Side-chain swaps in a minibinder against BfpH

The target, BfpH from Roseobacteraceae: MLSLVTAACIGQAAAAYNIDPVVIAAIMRTEGGTVGQYTENTNGTRDLGPMQINDDVWVGEVADHFFRGNERLAERELLNNGCFNVRAGAWILRRNIDLSDGDVLEGVGRYHSWTVRHKERYKGAFMRSIRSITGISRN

The starting binder: MKIFSKEEEKESESELKEAIKKNSDPNKAFFKLLKKFVRERKKNGESEDDIIDFTFFFSRVYMRVLKKYLKDN

Co-folded model of the target and the binder:
């Protein structure tokens, strides 16, 4: 039951949460995640799929919001459903932007980490992804 | 911070609507058109900061066009 990310679902996630689709695409490139796969963290938690959504931090909230509290289904969908993973990632990003008083770049940093050093490093990686996706850093 | 006029917004909206109608994948059409305009702006000597500002502006216009496209289709 592996469902890949499509360009249409990136646009749909952007529309659902009023986030520029360039921002979502750049996060996906920065994270480098893959549908059906996860990255294991040193603390034993896992970052799931294209948007690298942490299971310990987010599975419960995703379950409550999208799946009537069903955490097993939420985890399965985050891992194996690429368009849902992107939609959930956009939902998380919107919350971080709102917590940052609408500051998109600050929200992007906080998507990764609230620790200042990690947050600022991530913002730099994100801007490099923006430049790559758009071709600014070429020619 | 570069500011984009209502006229620029309407022109961008029109170009995006036409590109989407020609392509079955609207997000792919958007990125292709964005890359084209970024290349042109670089050739015209625009600063990297101004081009980044344009990127976010163009993406915001696209989000509005896409919402209408999805509602109509």
């Amino acid at each position: 039951m592996l469902s890949l990310v499509t360009a249409a679902c990136i646009g749909q996630a952007a529309a659902a949460y009023n986030i520029d689709p360039v921002v979502i695409a750049a996060i996906m490139r920065t994270e480098g995640g893959t549908v059906g796969q996860y990255t294991e963290n040193t603390n034993g938690t896992r970052d799931l799929g294209p948007m690298q959504i942490n299971d310990d931090v987010w599975v419960g909230e995703v379950a409550d919001h999208f799946f009537r509290g069903n955490e097993r289904l939420a985890e399965r969908e985050l891992l194996n459903n690429g368009c849902f993973n992107v939609r959930a990632g956009a939902w998380i990003l919107r919350r971080n932007i709102d917590l940052s008083d609408g500051d998109v770049l600050e929200g992007v940093g906080r998507y990764h980490s609230w620790t200042v050093r990690h947050k600022e490093r991530y913002k730099g990686a994100f801007m490099r992804s923006i430049r790559s996706i758009t071709g600014i850093s070429r020619n | 911070m570069k500011i984009f006029s209502k006229e620029e917004e309407k022109e961008s909206e029109s170009e995006l609507k036409e590109a989407i109608k020609k392509n079955s994948d609207p997000n792919k059409a958007f990125f292709k058109l964005l890359k084209k305009f970024v290349r042109e702006r670089k050739k015209n000597g625009e600063s990297e900061d101004d081009i980044i500002d344009f990127t976010f502006f163009f993406s915001r216009v696209y989000m509005r066009v896409l919402k209408k496209y999805l509602k109509d289709n």

All structures and binding effects here were predicted, not measured, and may be mistaken.

1. I52Y, in helix 3 of the binder, was inferior to the starting design by the score. The isoleucine had rested against target M127, one nonpolar side chain on another, whereas the tyrosine variant could not be placed on the target with confidence. A long, rigid ring with a polar tip probably fitted this spot poorly. The starting sequence remained the working design.

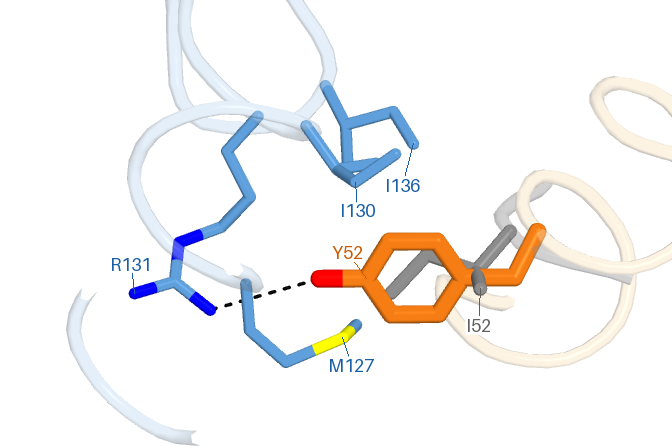
The I52Y swap beside target M127, I130, R131 and I136, with the old side chain in gray, the new one in orange and target residues in blue. Throughout, dashed lines are the polar contacts of just the one model drawn; some don't hold up in repeat predictions, and the text doesn't count them.

2. V38A+K42A, both in helix 2, scored about level with the working design and was set aside. V38 had lain against target T134 and I136, which alanine only grazed. K42 had touched target I136 and hydrogen-bonded to the backbone of G135, I136 and R138, while A42 held no lasting contact. Binder I52 gained a contact with target R131. The lost interactions apparently contributed little, or were offset.

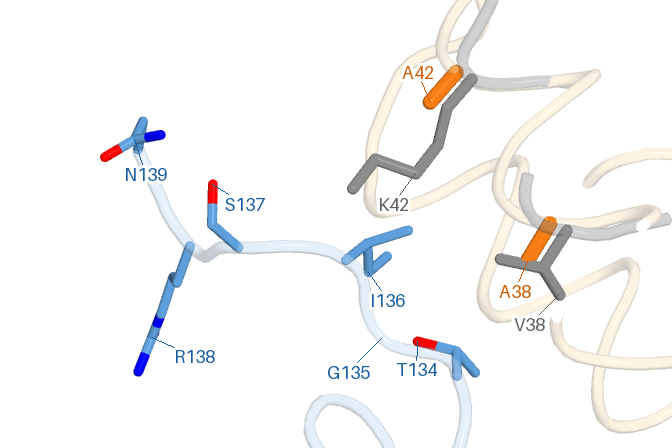
The K42A and V38A swaps, with the target stretch from T134 to N139.

3. With M63L, in helix 3, the binder became far superior by the score. Methionine had met target loop residues N18 and I19; leucine kept both and also reached A14 and P21. Its branched, less flexible side chain probably filled this largely nonpolar site more snugly and gave up less freedom in doing so. This variant became the working design.

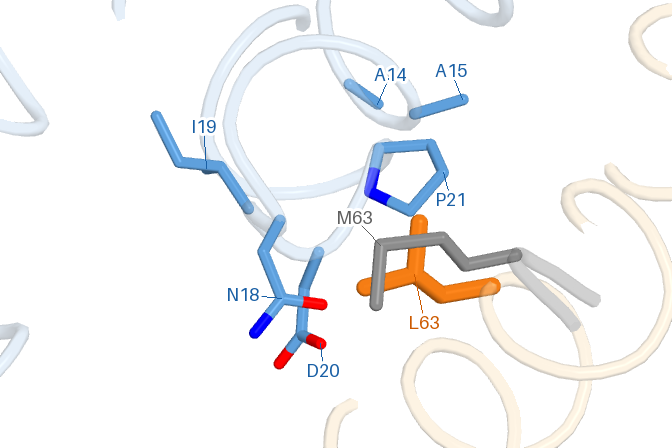
The M63L swap among target A14, A15, N18, I19, D20 and P21.

4. K35R+I51T, in helices 2 and 3 respectively, proved superior by the score, and both swaps were carried forward. Arginine lay against target T134 as lysine had, and threonine took over isoleucine's contact with target I136. Both new side chains offered more scope for hydrogen bonding, but the unchanged partners did not explain the gain, and neither swap could be credited alone.

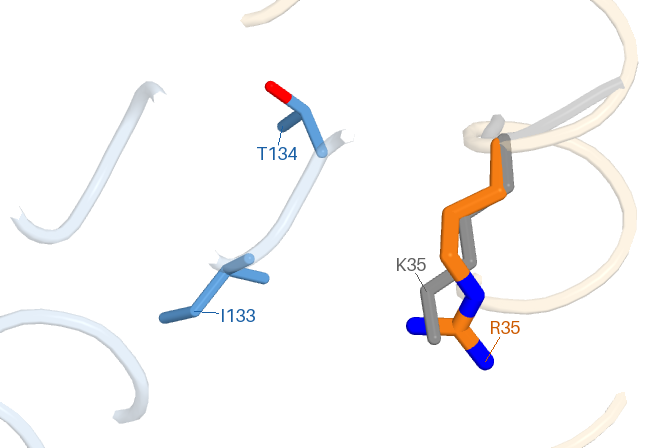
The K35R swap next to target I133 and T134.

5. The helix 2 swap N27T was superior to the working design by the score. Asparagine had touched target A7 and hydrogen-bonded to its backbone. Threonine gave up that bond but sat against both A7 and G11, while binder F31 picked up target P21. A compact side chain with a methyl group plausibly suited the shallow surface formed by alanine and glycine. T27 joined the working design.

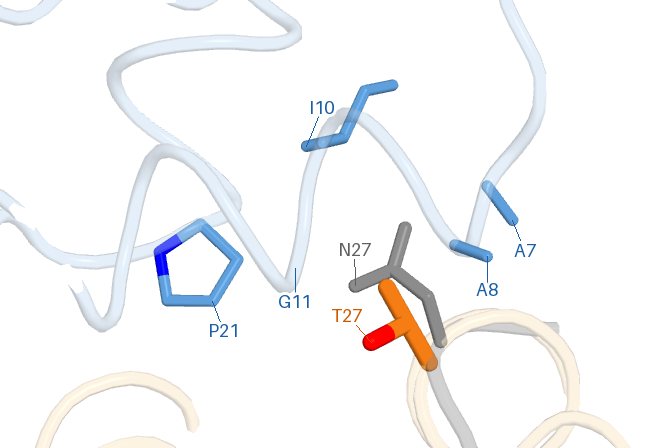
The N27T swap facing target A7, A8, I10, G11 and P21.

6. I3T, in a loop near the binder's amino terminus, left the score essentially unchanged. Neither isoleucine nor threonine made a persistent contact with the target, so the added polarity presumably had little bearing on recognition. The working design kept I3.

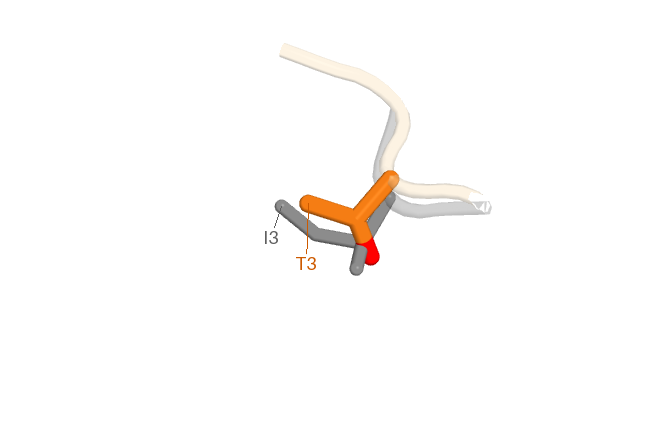
The I3T swap, with no target residue near enough to be drawn.

7. By the score, V38F+K67L was far inferior, and it was discarded. In helix 2, V38 had touched target T134 and I136; in helix 3, K67 had leaned on target A15 and hydrogen-bonded to N18. No reliable bound arrangement emerged for the variant. Phenylalanine may have crowded a site where alanine had been tolerated, and leucine's side chain could not supply the hydrogen bond, but the two effects could not be separated.

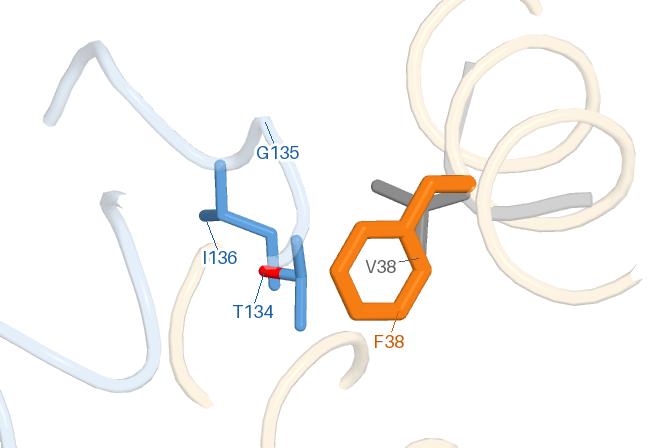
The V38F swap near target T134, G135 and I136, with the variant laid onto the earlier design's pose.

8. R60L+L66E, a pair in helix 3, came out far inferior by the score and was dropped. R60 had lain against target D20 in a salt bridge, and L66 had covered target G11. The variant's position on the target was uncertain. One swap removed the charged partner of an aspartate and the other put a charge at a nonpolar contact; either or both could have caused the decline.

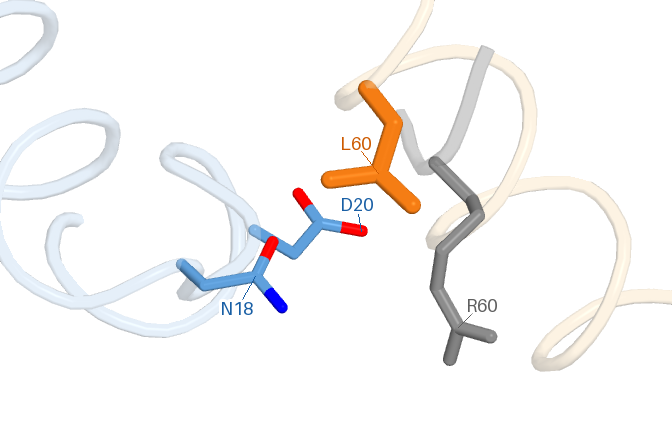
The R60L swap beside target N18 and D20.

9. F30I, in helix 2, gave a variant far inferior by the score. Phenylalanine had reached target V22, whereas isoleucine kept no consistent hold on the target. Since both are hydrophobic, the ring's length or flat shape seemed to matter more than nonpolar character alone. F30 was retained.

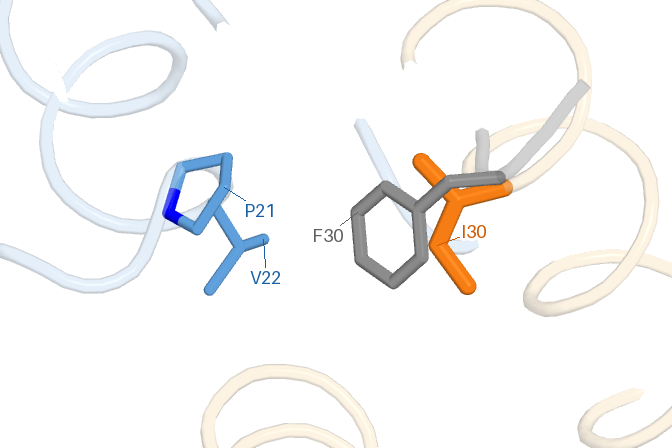
The F30I swap opposite target P21 and V22.

10. The score hardly moved with K42L, in helix 2. Leucine preserved the contact with target I136 but lost lysine's hydrogen bond to the backbone of G135. Together with variant 2, this suggested that the bond was dispensable, as often happens when water can compete for the same groups. Lysine stayed in the working design.

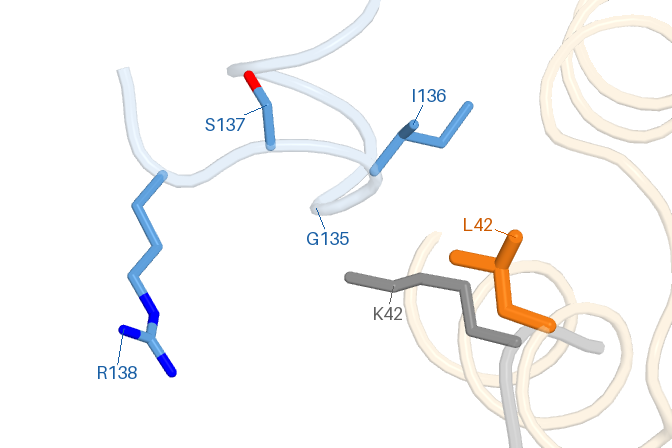
The K42L swap along target G135, I136, S137 and R138.

11. L63F, in helix 3, was far inferior to the working design by the score. Leucine had nestled against target A14, N18 and I19, but with phenylalanine no dependable complex was modelled. Given that methionine had also fared worse than leucine, the site appeared to select for shape, probably leaving too little room for a rigid ring. L63 was kept.

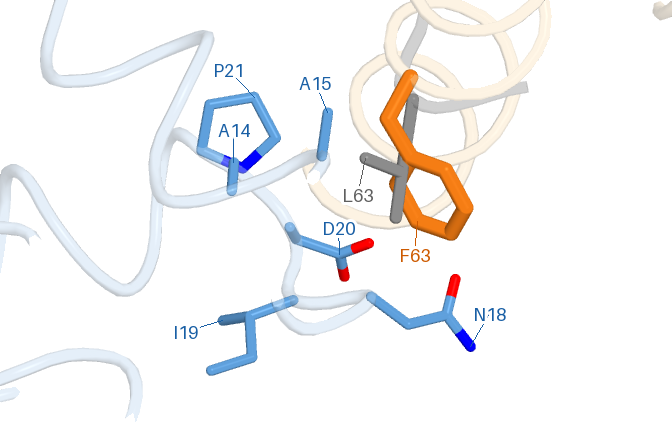
The L63F swap among target A14, A15, N18, I19, D20 and P21.

12. The helix 2 variant L34Y ranked far inferior by the score and was not adopted. Leucine had touched target T134, and the tyrosine variant lacked a trustworthy placement from which to read new contacts. The larger ring or its hydroxyl may have been hard to accommodate between the helix and the target.

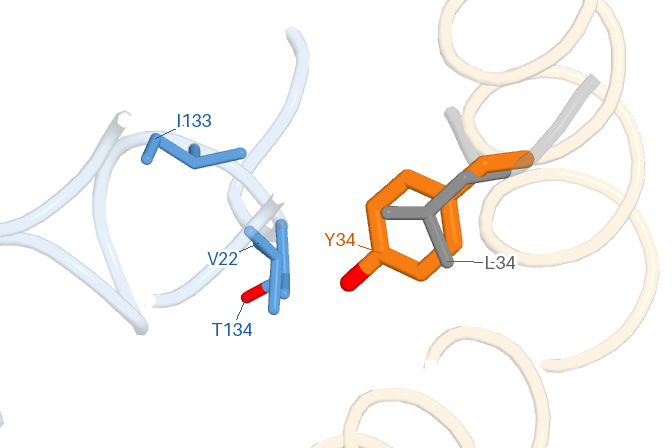
The L34Y swap near target V22, I133 and T134.

13. E48D, in helix 3, was about equal to the working design by the score. Aspartate, though one carbon shorter, maintained the salt bridge to target R131 and the contact with I136, and also lay against R131. Elsewhere, binder K42 lost its hydrogen bond to the backbone of target G135. The site seemed to accept either length of acid, and E48 remained.

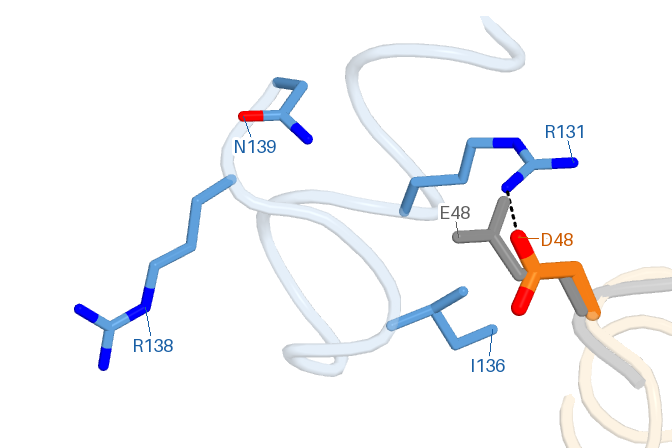
The E48D swap with target R131, I136, R138 and N139.

14. Reversing the charge at that position with E48K made no appreciable difference to the score. Lysine still touched target I136 but lost the salt bridge to R131, while binder K42 gained a hydrogen bond to the backbone of target R138. The bridge was probably worth little, although the new bond may have compensated. The swap was not carried forward.

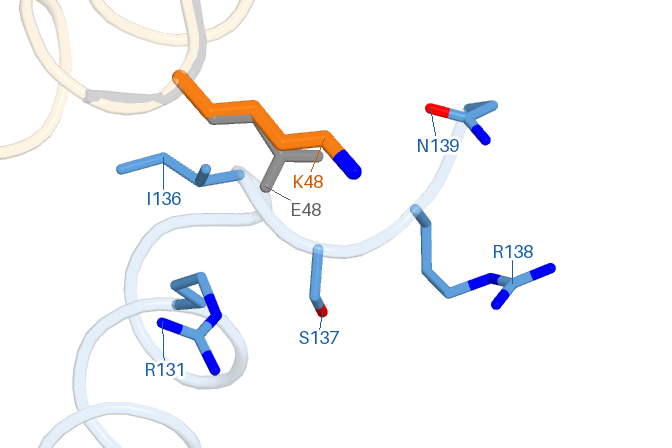
The E48K swap with target R131, I136, S137, R138 and N139.

15. F30Y, in helix 2, scored on a par with the working design, which stayed as it was. Where phenylalanine had pressed on target V22, tyrosine only brushed P21 and V22, and binder F31 lost its contact with P21. Set beside F30I, this implied that an aromatic ring mattered even without close contact with the target, perhaps by supporting the binder's own packing.

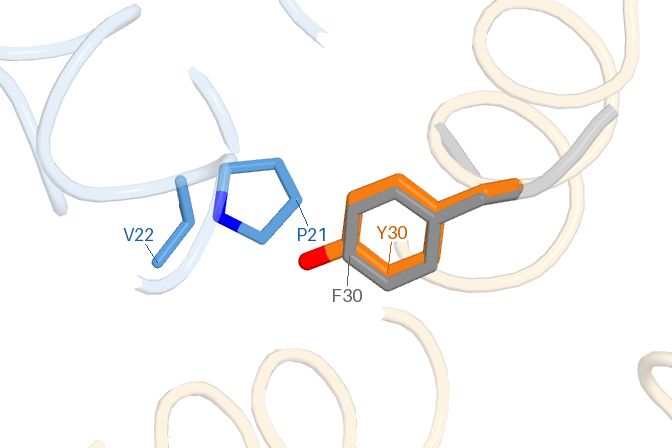
The F30Y swap opposite target P21 and V22.

16. L34I, in helix 2, was neither superior nor inferior by the score and was left out. Isoleucine maintained leucine's contact with target T134. Binder F31 gained target I10 and binder I52 gained target I136, while binder T55 lost target V22. An aliphatic side chain of the same size was apparently absorbed by small adjustments, as the bulkier tyrosine had not been.

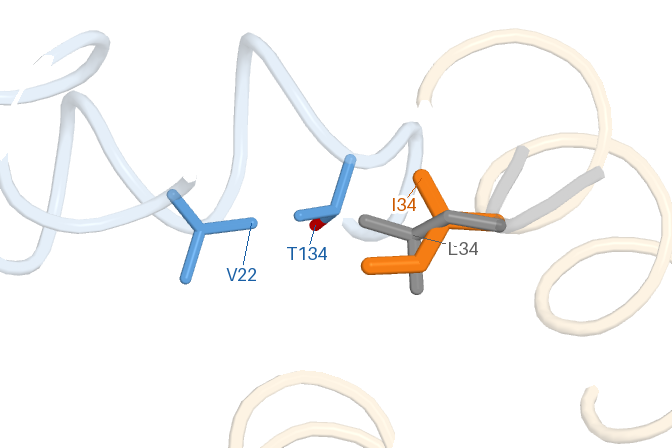
The L34I swap near target V22 and T134.

17. Y62L, in helix 3, turned out inferior by the score. Leucine still met target P21, as tyrosine had, but binder F31 lost its contact with that proline. New contacts from binder D25 to target A8 and from binder L70 to target Q12 did not make up the difference. Aromatic faces often stack well on proline, which may explain the preference. The working design retained Y62.

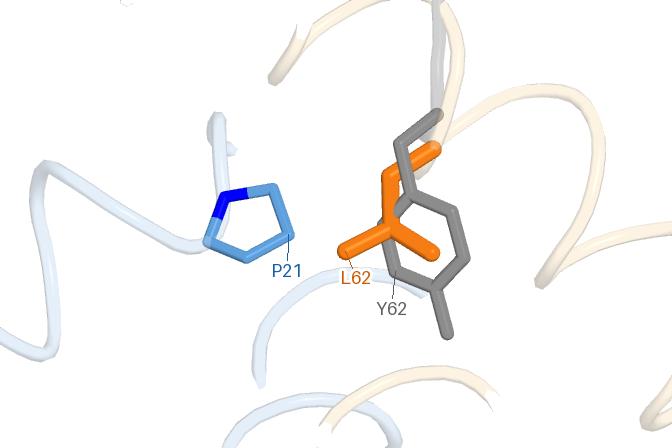
The Y62L swap beside target P21.

18. With S59W, in helix 3, the binder was far inferior by the score. Serine had sat against target D20 and V22 and hydrogen-bonded to the backbone of V22; the tryptophan variant found no convincing seat on the target. So close an approach to the main chain probably left no space for an indole, and the bonding hydroxyl was gone as well. S59 stayed.

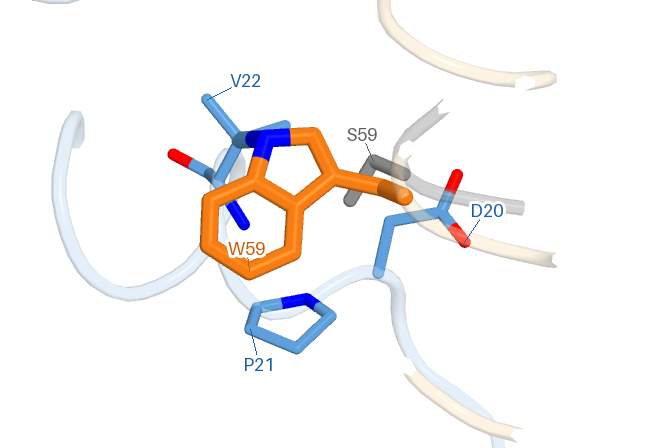
The S59W swap facing target D20, P21 and V22.

19. F30A+F31Y, at adjacent positions in helix 2, proved far inferior by the score and was rejected. A30 lost the contact with target V22. F31 had covered target P21, V22 and A25, whereas Y31 only hydrogen-bonded to the backbone of P21. Binder T27 exchanged its contact with target G11 for a bond to the A7 backbone, and binder L63 gained P21, but binder T55 and F56 parted from target V22 and V23 respectively. The new polar bonds seemed a poor trade for nonpolar packing, though neither swap could be blamed alone.

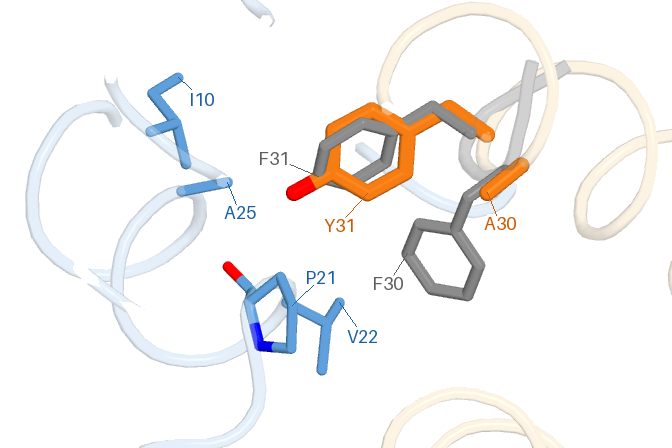
The F31Y and F30A swaps with target I10, P21, V22 and A25.

The best design overall was variant 5, which carried N27T+K35R+I51T+M63L. It was far superior to the start by the score, and its interface was predicted with confidence.

Its sequence: MKIFSKEEEKESESELKEAIKKNSDPTKAFFKLLRKFVRERKKNGESEDDTIDFTFFFSRVYLRVLKKYLKDN

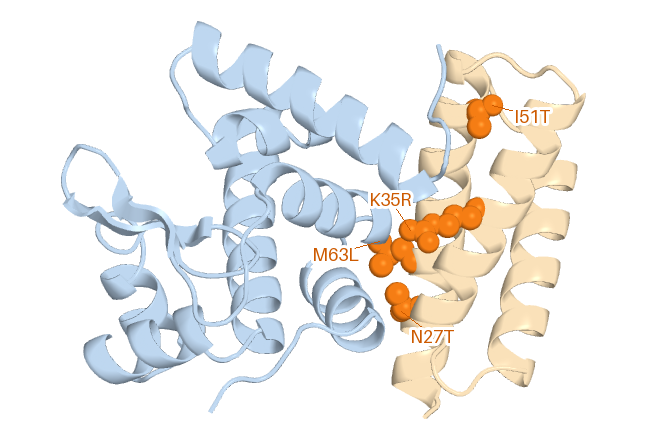
The whole final complex, with the target in pale blue, the binder in pale orange and the side chains that differ from the start as orange spheres.

The predictions favored a binder that fitted closely around target N18 to V23. On helix 3 this meant a small, hydrogen-bonding serine at 59, tyrosine over leucine at 62, and above all leucine at 63 in preference to methionine or phenylalanine. On helix 2 it meant an aromatic ring at 30 and a compact threonine at 27, facing target A7 and G11. Evidence from paired swaps, necessarily less certain, supported adopting binder R35 with T51 and preserving nonpolar F31 and L66, along with R60 and K67 as partners for target D20 and N18.

Toward target M127 to R138, the predictions favored aliphatic side chains of moderate size: leucine or isoleucine at binder position 34 and isoleucine at 52. The polar contacts of positions 42 and 48 could be given up with little change in predicted binding. The clearest thing to avoid was added aromatic bulk at the interface, since every variant that introduced a ring at 34, 38, 52, 59 or 63 was inferior by the score, although the ring at 38 came with a second swap.